Q: Which surface of the target, a bacteriophage HNH endonuclease, does this antibody Fv cover?

Target: MTTEEVIEAIKTNKKYKIYKSREFRTLRLQVLKTFHYECQRCKESNKITPAVLVHHVQKVTKHPELAFEEFYIDKNGIKQRNLIPLCKECHEAIHHRYGFRPNQTKSEQNFINEERW

Starting Fv: VH: EVQLQESGPSLVKPSQTLSLTCSVTGDSVTSLEWSWIRKFPGNKLEYMGYIDKYGPTDYHPSLKSRISITRDTSKNQYYLQLNSVTTEDTATYYCARQGFDYWGQGTSVTVSS VL: DIVLTQSPATLSVTPGDSVSLSCRASQSVKNYFHWYQQKSHESPRLLIKYVSQLVSGIPSRFSGSGSGTDFTLSINSVETEDFGMYFCQQDYGRSYTFGGGTKLEIK

In silico complex, binder last:
Amino acid sequence: MTTEEVIEAIKTNKKYKIYKSREFRTLRLQVLKTFHYECQRCKESNKITPAVLVHHVQKVTKHPELAFEEFYIDKNGIKQRNLIPLCKECHEAIHHRYGFRPNQTKSEQNFINEERW
Amino acid sequence: EVQLQESGPSLVKPSQTLSLTCSVTGDSVTSLEWSWIRKFPGNKLEYMGYIDKYGPTDYHPSLKSRISITRDTSKNQYYLQLNSVTTEDTATYYCARQGFDYWGQGTSVTVSS
Amino acid sequence: DIVLTQSPATLSVTPGDSVSLSCRASQSVKNYFHWYQQKSHESPRLLIKYVSQLVSGIPSRFSGSGSGTDFTLSINSVETEDFGMYFCQQDYGRSYTFGGGTKLEIK
């Protein structure tokens, strides 16, 4: 998918097209295998938990050009991992902890189900 | 101030394992990617592999069967192991931080009988 | 695997000449592309990061350009300290590779 197609999917509330794409499913599988299907937030706490999704560190709604990028260049010019394996619990915690508002629209609150599409 | 220093043997016999240490000061070995690069006689550079800040490694395909990169966060060091060396592995070995803005000074390794 | 092909293999020039070094990638590396200098008996030195970003402390006679698969390092008015090896490097994705190098030598 092109960046313009990603933007159109977001605007039309069809973000599932991104996560159901062959391009994203291939990338998700590659990332999960690299991390042995382990949640990386749980691993930081010395806990082994199966990862069930791949999280976009740079939100697709704010950075549609990064929807299919495993890495990005941060504001300091440092290459960072954009796709991180997480369990459902850690993914939900990230959205609540990092400024995800409880009263956000249904489409914004569905991030935890994005890889199921 | 970030500094990297390679250490290890300068001479290794064929079929043995080459083991090198990179000691890091001024940064953590878990902050970024940390790499091993080598320069052959004839001035060719080869990227050998890295350890990701999250722990996964990735290696050059030609080395994949005999290379290992590990780290010790308590010593702030990371390591190269290269098994079954031959004279073709004679090179100067460098450790380097992600973005290759900081390199060690290099350590010369000769593989010879 | 992404192959970087540098040309020419050797450039023989007189100080004061302006030169361009070419590097071609076998597939797009986007802007994850960098230039290094290595003088005899020294570690490689980063000159240009992300295609065109001059590293602090590198003389302004160095510049980089290009996109995707085709990249150029330019040296305006070569100085005697500029002679040595020049390498391109890409770090797109997981496969990090160096070009074969260009030797810049005095004519």
């Amino acid at each position: 998918m092109t960046t313009e197609e990603v933007i159109e999917a977001i605007k039309t509330n069809k973000k599932y097209k991104i996560y159901k794409s062959r391009e994203f499913r291939t990338l998700r599988l590659q990332v999960l295998k690299t991390f042995h299907y382990e949640c990386q937030r749980c691993k930081e706490s010395n806990k082994i938990t199966p990862a069930v999704l791949v999280h976009h560190v740079q939100k697709v709604t704010k950075h549609p050009e990064l929807a299919f990028e495993e890495f990005y260049i941060d504001k300091n010019g440092i290459k960072q991992r954009n796709l991180i394996p997480l369990c459902k619990e850690c993914h939900e915690a990230i959205h609540h902890r990092y400024g995800f508002r409880p009263n956000q629209t249904k489409s914004e609150q569905n991030f935890i189900n994005e890889e199921r599409w | 101030e970030v500094q990297l220093q390679e250490s290890g043997p300068s001479l290794v016999k064929p079929s043995q394992t080459l083991s090198l240490t990179c000691s890091v000061t001024g940064d953590s070995v878990t902050s970024l990617e940390w790499s091993w690069i080598r320069k052959f006689p004839g001035n060719k550079l080869e990227y050998m592999g890295y350890i990701d800040k999250y722990g996964p490694t990735d290696y050059h395909p030609s080395l994949k069967s005999r290379i290992s990169i590990t780290r010790d966060t308590s010593k702030n060091q990371y390591y190269l192991q290269l098994n079954s060396v031959t004279t073709e592995d004679t090179a100067t070995y460098y450790c380097a931080r992600q973005g290759f803005d900081y390199w060690g000074q290099g350590t010369s390794v000769t593989v010879s009988s | 695997d992404i192959v970087l092909t540098q040309s020419p293999a050797t450039l023989s020039v007189t100080p004061g000449d302006s030169v361009s070094l070419s590097c071609r990638a076998s597939q797009s590396v986007k802007n994850y592309f960098h230039w290094y200098q290595q003088k005899s008996h020294e570690s490689p030195r980063l000159l240009i990061k992300y295609v065109s970003q001059l590293v602090s402390g590198i003389p302004s006679r160095f510049s980089g350009s290009g996109s995707g698969t085709d990249f150029t390092l330019s040296i305006n008015s070569v100085e005697t300290e500029d002679f040595g090896m020049y390498f391109c490097q890409q770090d797109y994705g997981r496969s990090y590779t160096f070009g074969g190098g260009t030797k810049l030598e005095i004519k």

A: It covers a helical patch around Thr34 and Phe35, and strands and loops from Glu69 to Ile84. Every structure and outcome here is a prediction, with no experiment behind it. Numbering is sequential along each chain; H: and L: mark the heavy and light chains, and target residues have no prefix.

Q: Would H:p.Pro56Met/L:p.Tyr92Asp hold the target more firmly?

A: No, less firmly, by prediction. Originally H:Pro56 rests against Thr34 and Phe35, and L:Tyr92 hydrogen-bonds to Glu69. The variant cannot be placed reliably, so repulsion between L:Asp92 and Glu69 is only a possibility. The starting design remains the current lead.

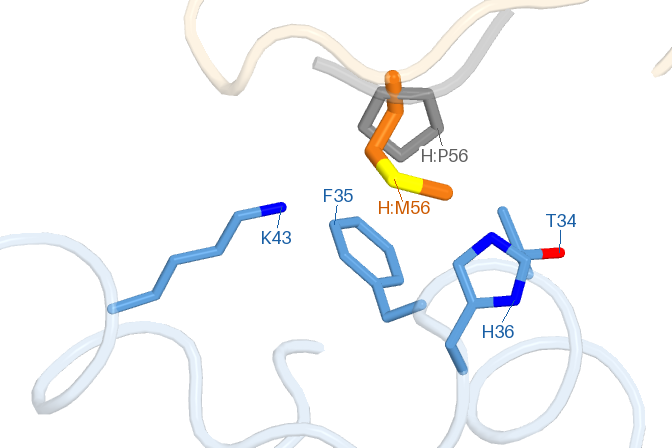
H:p.Pro56Met is overlaid on the earlier pose near Thr34 and Phe35, with the old side chain gray, the new orange and target residues blue. Only one of the repeated predictions is pictured each time, with dashes for its possible hydrogen bonds; some don't hold up in repeat predictions, and the text doesn't count them.

Q: How does predicted affinity change with H:p.Leu32Phe/H:p.Gln98Glu?

A: It falls. H:Leu32 only grazes Ile78, while H:Gln98 hydrogen-bonds to the Lys79 backbone. Glutamate lacks glutamine's amide donor, which may matter, but no trustworthy pose emerges.

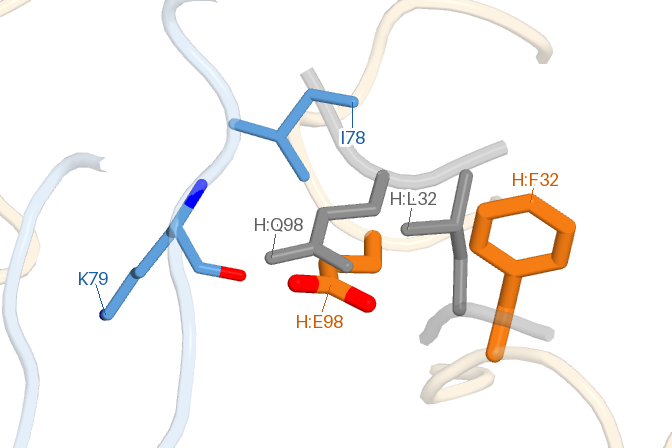
H:p.Leu32Phe/H:p.Gln98Glu appears beside Ile78 and Lys79.

Q: Is H:p.Tyr54Phe/L:p.Tyr50Leu positive, negative or null for affinity?

A: Strongly positive in the prediction, and it becomes the current lead. H:Phe54 keeps the tyrosine's packing against Phe35, Arg81 and Ile84. L:Leu50 still lies against Ile73 and Gly77, without the hydrogen bond to the Gly77 backbone. Both patches may prefer nonpolar partners, though neither mutation can be credited alone.

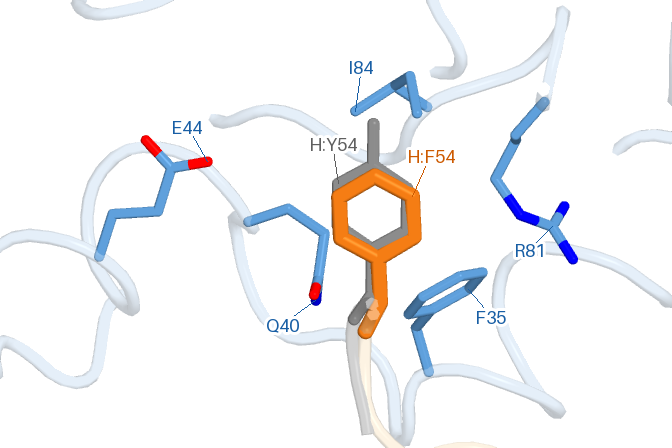
H:p.Tyr54Phe is shown with Phe35, Arg81 and Ile84.

Q: Would L:p.Tyr32Val/L:p.Gly93Arg tighten the hold?

A: No, the modelled hold is looser than the current lead's. L:Val32 loses the ring's packing on Ile73 and Lys79. L:Arg93 trades a backbone hydrogen bond to Lys79 for a salt bridge with Glu69, and L:Arg94 leaves Thr34. New bridges from H:Glu33 and L:Asp91 to Lys79 apparently cannot compensate.

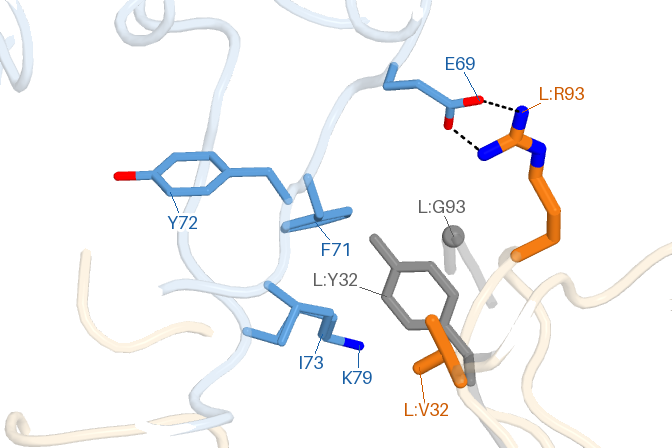
L:p.Tyr32Val/L:p.Gly93Arg appears with Glu69, Ile73 and Lys79.

Q: What does H:p.Asp52Val/H:p.Phe54Trp do?

A: Predicted affinity falls. H:Val52 cannot keep the aspartate's salt bridge with Arg81. H:Trp54 meets Glu44 instead of Phe35, Arg81 and Ile84, perhaps because its larger ring fits that patch poorly.

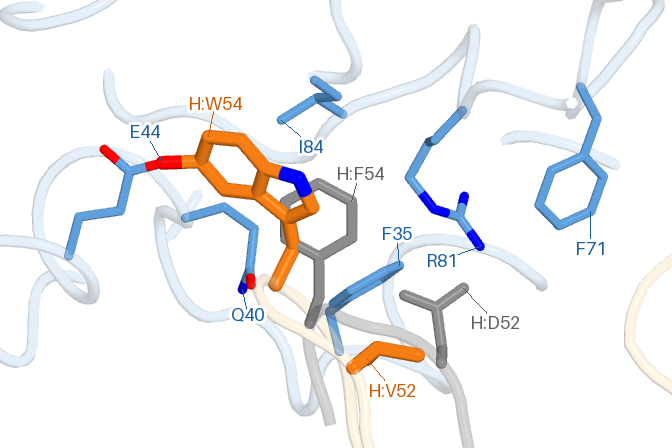
H:p.Asp52Val/H:p.Phe54Trp is shown with Phe35, Glu44 and Arg81.

Q: How does H:p.Phe100Ser rate?

A: Positive for predicted affinity, so it joins the current lead. Neither side chain at this CDR-H3 position touches the target steadily. Elsewhere, H:Asp52 gains packing on Arg81 and L:Arg94 on Phe71, while L:Tyr92 loses its packing on Glu69. The effect is presumably indirect.

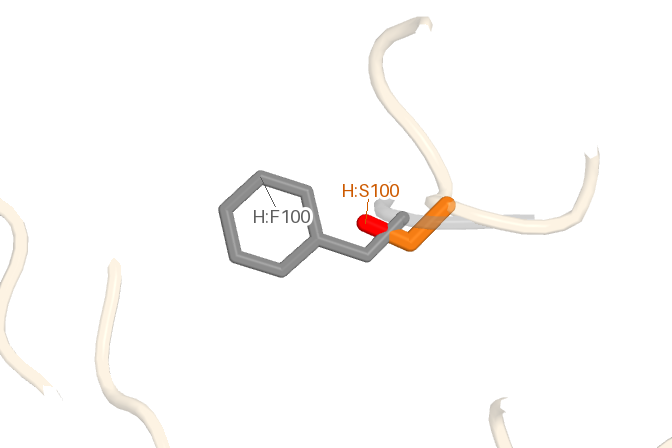
H:p.Phe100Ser has no target residue close enough to draw.

Q: Would L:p.Gly93Ser/L:p.Tyr96Thr grip more firmly?

A: No, far less firmly, as modelled. Both the L:Gly93 backbone and L:Tyr96 hydrogen-bond to Lys79 in the current lead. Changing them together may disturb CDR-L3, but the variant's placement is too uncertain to tell.

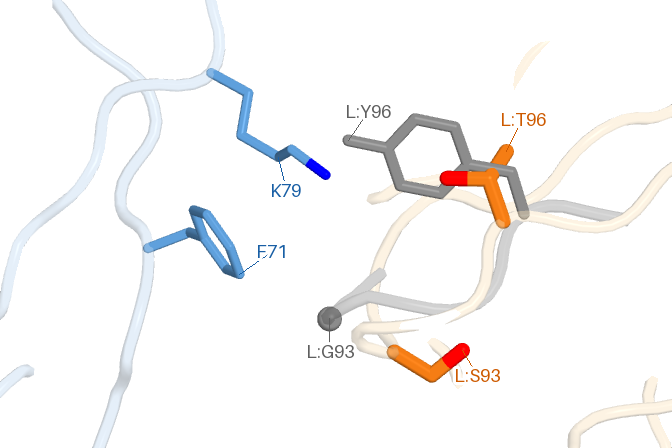
L:p.Gly93Ser/L:p.Tyr96Thr appears beside Phe71 and Lys79.

Q: What follows from H:p.Phe54Tyr/H:p.Gln98Asn?

A: Predicted affinity drops. H:Tyr54 keeps the ring's packing and adds a backbone hydrogen bond to Lys43. H:Asn98, possibly too short, loses glutamine's bond to the Lys79 backbone. L:Gly93 also loses its bond to Lys79, although H:Glu33 gains a salt bridge there.

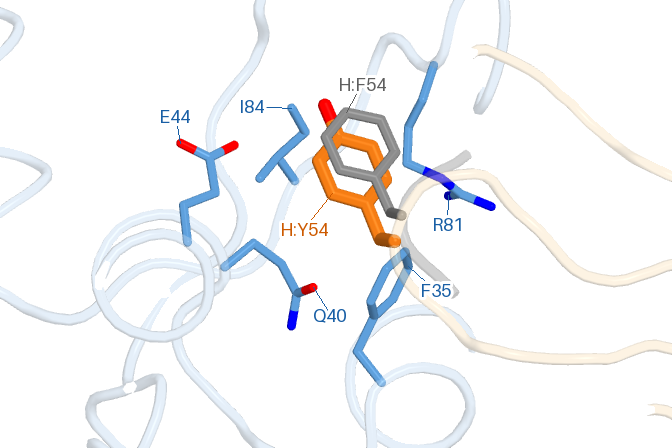
H:p.Phe54Tyr is shown with Phe35, Arg81 and Ile84.

Q: How would you rate H:p.Pro56Leu/L:p.Arg94Asn?

A: Strongly negative, by prediction. H:Leu56 preserves proline's contacts with Thr34 and Phe35. L:Arg94 hydrogen-bonds to Thr34, lies against Phe71 and pairs with Glu70, whereas L:Asn94 offers just a hydrogen bond to Arg81. The bridge between H:Asp52 and Arg81 also breaks, so lost charge pairing is a plausible cause.

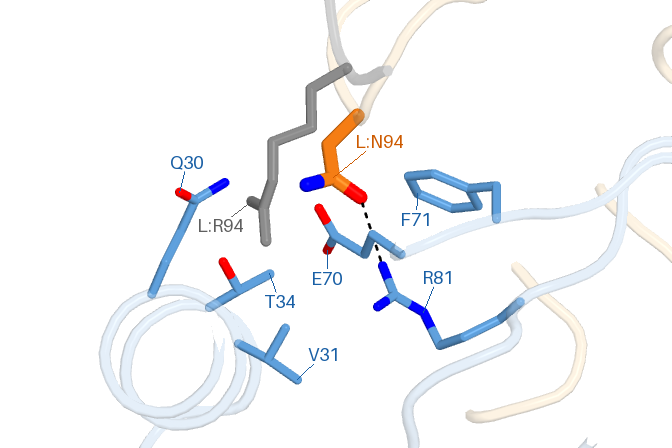
L:p.Arg94Asn appears among Thr34, Glu70, Phe71 and Arg81.

Q: Would H:p.Gln98Asp/L:p.Lys30His bind more tightly?

A: No, the expected binding is far weaker. The mutations replace H:Gln98, which bonds to the Lys79 backbone, and L:Lys30, which pairs with Glu69. No dependable pose results, but aspartate's missing donor and histidine's usually neutral ring could make poor substitutes.

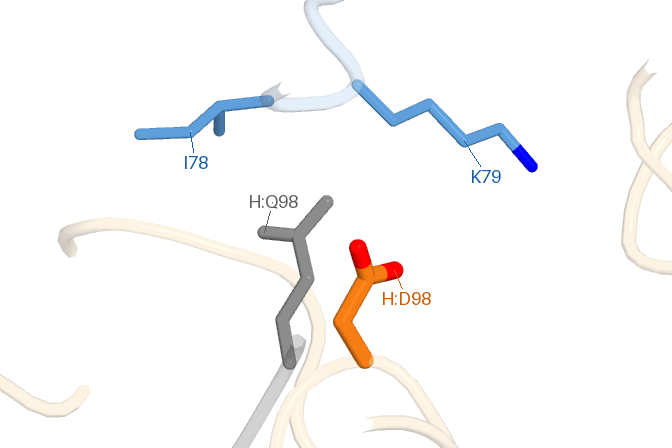
H:p.Gln98Asp is drawn beside Ile78 and Lys79.

Q: Describe the effect of H:p.Phe54Ile/L:p.Tyr92Phe.

A: Predicted affinity falls sharply. H:Ile54 leaves the Phe35 patch for Gln40 and Glu44. Lacking a hydroxyl, L:Phe92 loses the hydrogen bond to Glu69 and merely brushes Phe71. H:Asp52 also parts from Arg81, and H:Pro56 from Thr34.

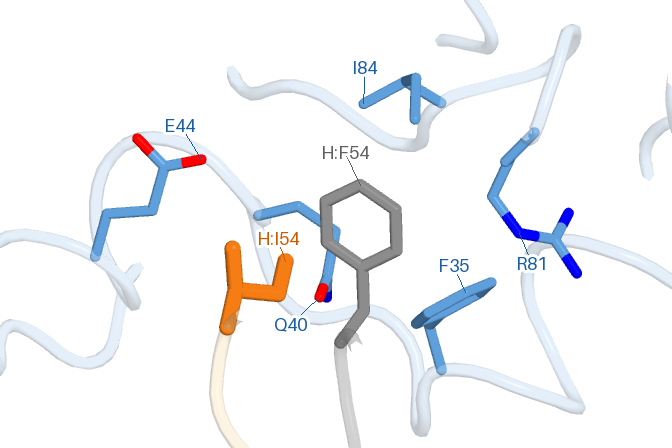
H:p.Phe54Ile is shown with Phe35, Gln40 and Glu44.

Q: Is H:p.Leu32Val/H:p.Pro56Asp positive, negative or null?

A: Strongly negative, as computed. H:Val32 skims Ile78 as leucine does. H:Asp56 keeps Phe35 but gives up Thr34 and forms a salt bridge with Lys43. The binder shifts, separating H:Asp52 from Arg81 and H:Phe54 from Phe35, which probably outweighs the new bridge.

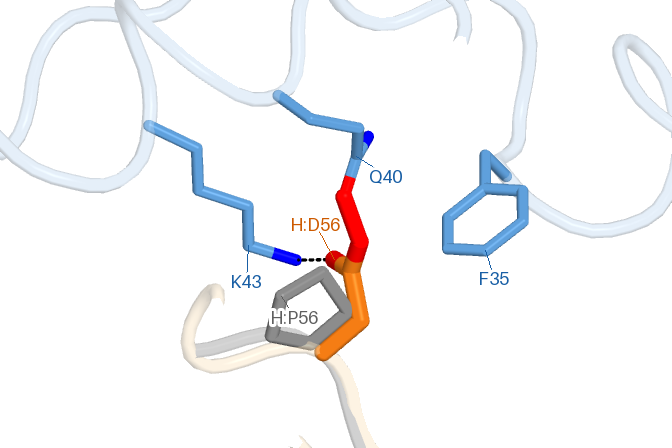
H:p.Pro56Asp appears near Phe35 and Lys43, with the old binder overlaid on the new pose.

Q: Would H:p.Lys53Pro/L:p.Tyr96Ile hold on more firmly?

A: No, much less firmly, by prediction. H:Lys53 hydrogen-bonds to Gln80 and L:Tyr96 to Lys79, and neither new side chain can do so. Proline might also distort CDR-H2, but without a reliable pose the cause stays open.

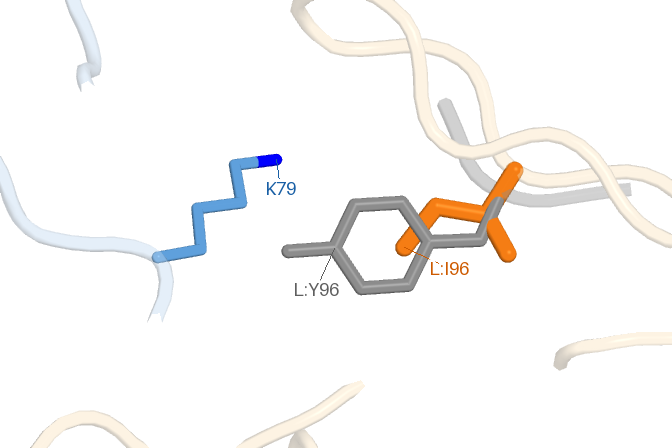
L:p.Tyr96Ile is overlaid on the earlier pose beside Lys79.

Q: What happens with H:p.Gln98Thr/L:p.Arg94Leu?

A: Predicted affinity drops steeply, and the new contacts are uncertain. Leucine cannot reproduce arginine's salt bridge with Glu70 or hydrogen bond to Thr34, and threonine may not reach the Lys79 backbone as glutamine does.

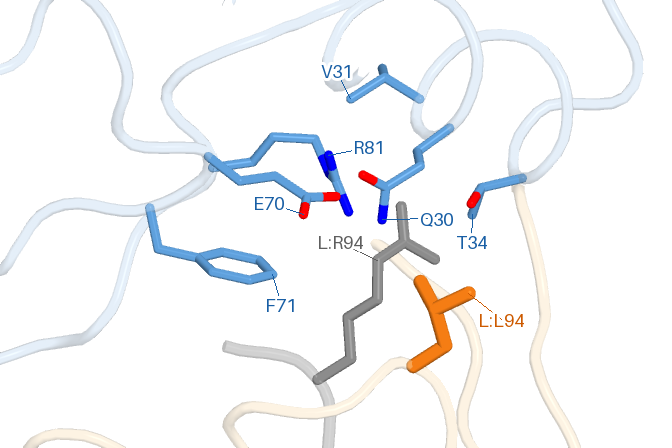
L:p.Arg94Leu is shown with Thr34, Glu70 and Phe71.

Q: How does H:p.Asp52Trp/L:p.Arg94Tyr rate?

A: Strongly negative for modelled affinity. H:Trp52 lies against Phe35, Gln40, Arg81 and Ile84, and L:Tyr94 against Gln30 and Thr34, bonding to the Gln30 backbone. However, the old residues' salt bridges to Arg81 and Glu70 vanish. The binder moves, H:Lys53 releases Gln80, and H:Phe54 leaves Phe35 and Arg81. New links from H:Glu33 and H:Tyr50 to Arg81 seem insufficient.

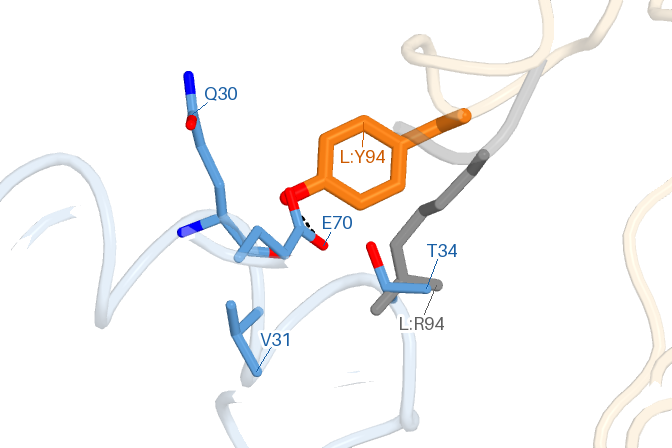
L:p.Arg94Tyr appears near Gln30, Thr34 and Glu70, with the old binder overlaid on the new pose.

Q: Would L:p.Arg94Ser give a firmer hold?

A: No, the predicted hold is far weaker. Serine keeps none of arginine's contacts with Thr34, Glu70 and Phe71, and both H:Asp52 and H:Phe54 lose Arg81. This single mutation suggests that L:Arg94 also helps seat the heavy chain, despite lying near the like-charged Arg81.

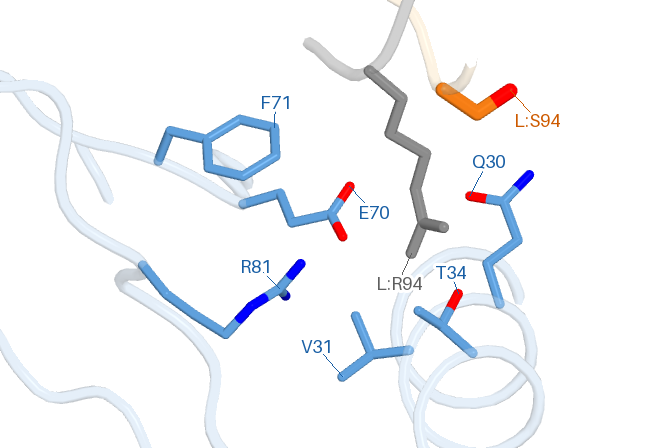
L:p.Arg94Ser is drawn among Thr34, Glu70, Phe71 and Arg81.

Q: What change comes with H:p.Pro56Trp/L:p.Lys30Val?

A: Predicted affinity falls a long way. H:Trp56 loses proline's contact with Thr34 and spreads over Phe35, His36, Glu38 and Lys43, while L:Val30 forfeits the bridge to Glu69. The pose moves, perhaps to accommodate the bulk, taking H:Asp52 off Arg81 and H:Phe54 off Phe35.

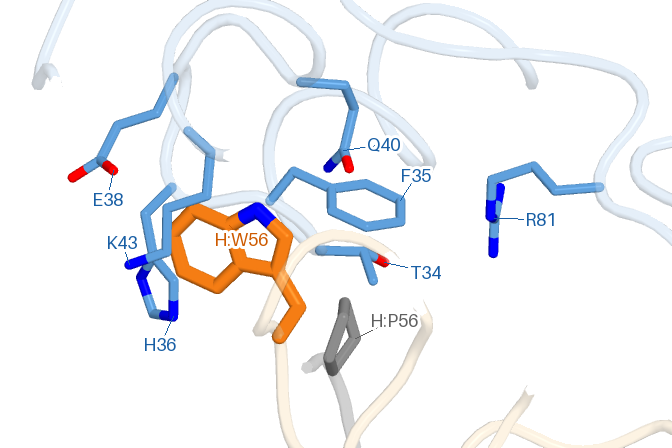
H:p.Pro56Trp is shown with Phe35, His36, Glu38 and Lys43.

Q: Is L:p.Asp91Asn/L:p.Tyr96Asn positive, negative or null?

A: Positive, by prediction, making it the current lead. L:Asn91 retains the backbone hydrogen bond to Lys79, while L:Asn96 loses tyrosine's bond to it. H:Gln98 gains packing on Lys79 and L:Tyr92 on Glu69, but H:Asp52 loses packing on Arg81 and L:Arg94 on Phe71. These exchanges do not clearly explain the gain.

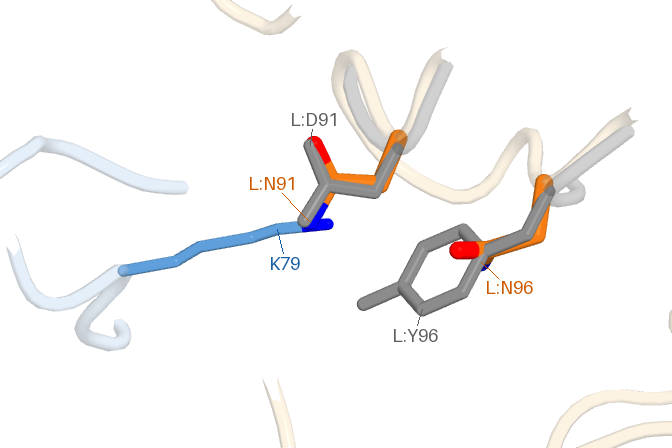
L:p.Asp91Asn/L:p.Tyr96Asn appears beside Lys79.

Q: Which design is best overall?

A: The one combining H:p.Tyr54Phe/H:p.Phe100Ser/L:p.Tyr50Leu/L:p.Asp91Asn/L:p.Tyr96Asn. It is predicted to be far better than the start, with a confidently modelled interface.

Its sequence: VH: EVQLQESGPSLVKPSQTLSLTCSVTGDSVTSLEWSWIRKFPGNKLEYMGYIDKFGPTDYHPSLKSRISITRDTSKNQYYLQLNSVTTEDTATYYCARQGSDYWGQGTSVTVSS VL: DIVLTQSPATLSVTPGDSVSLSCRASQSVKNYFHWYQQKSHESPRLLIKLVSQLVSGIPSRFSGSGSGTDFTLSINSVETEDFGMYFCQQNYGRSNTFGGGTKLEIK

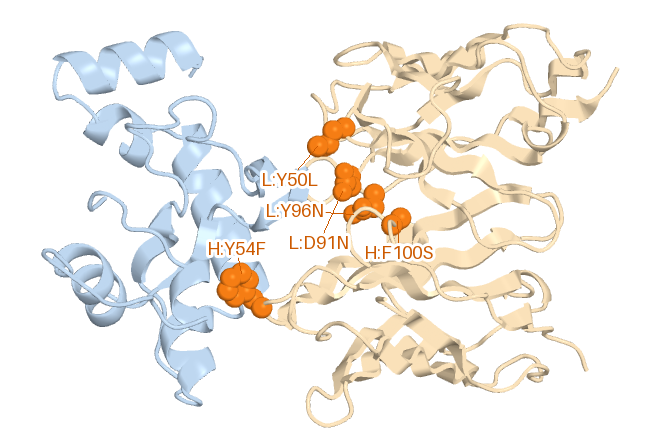
The whole final complex shows the target in pale blue, the binder in pale orange and side chains that differ from the start as orange spheres.

Q: What does this target want from a binder?

A: The predictions favor matched charges: L:Arg94 at Glu70, H:Asp52 at Arg81 and L:Lys30 at Glu69. The case for arginine is clearest, since it is also replaced on its own. They favor nonpolar packing too, with the H:Phe54 ring against Phe35, Arg81 and Ile84 (reaching Asn110 and Phe111 in the best design), compact H:Pro56 on Thr34 and Phe35, and L:Leu50 and aromatic L:Tyr32 on Ile73.

Lys79 takes hydrogen bonds from H:Gln98 and the backbones of L:Asn91 and L:Gly93, while L:Tyr92 bonds to Glu69 and H:Lys53 to Gln80. Small, polar H:Ser100 is favored without steady target contact, as is L:Asn96 when paired with L:Asn91.

The predictions disfavor trading established salt bridges for bulk, or gaining contacts at the price of a shifted pose. Variants replacing H:Pro56 or H:Gln98 also fare worse, though each carries a second mutation that may share the blame.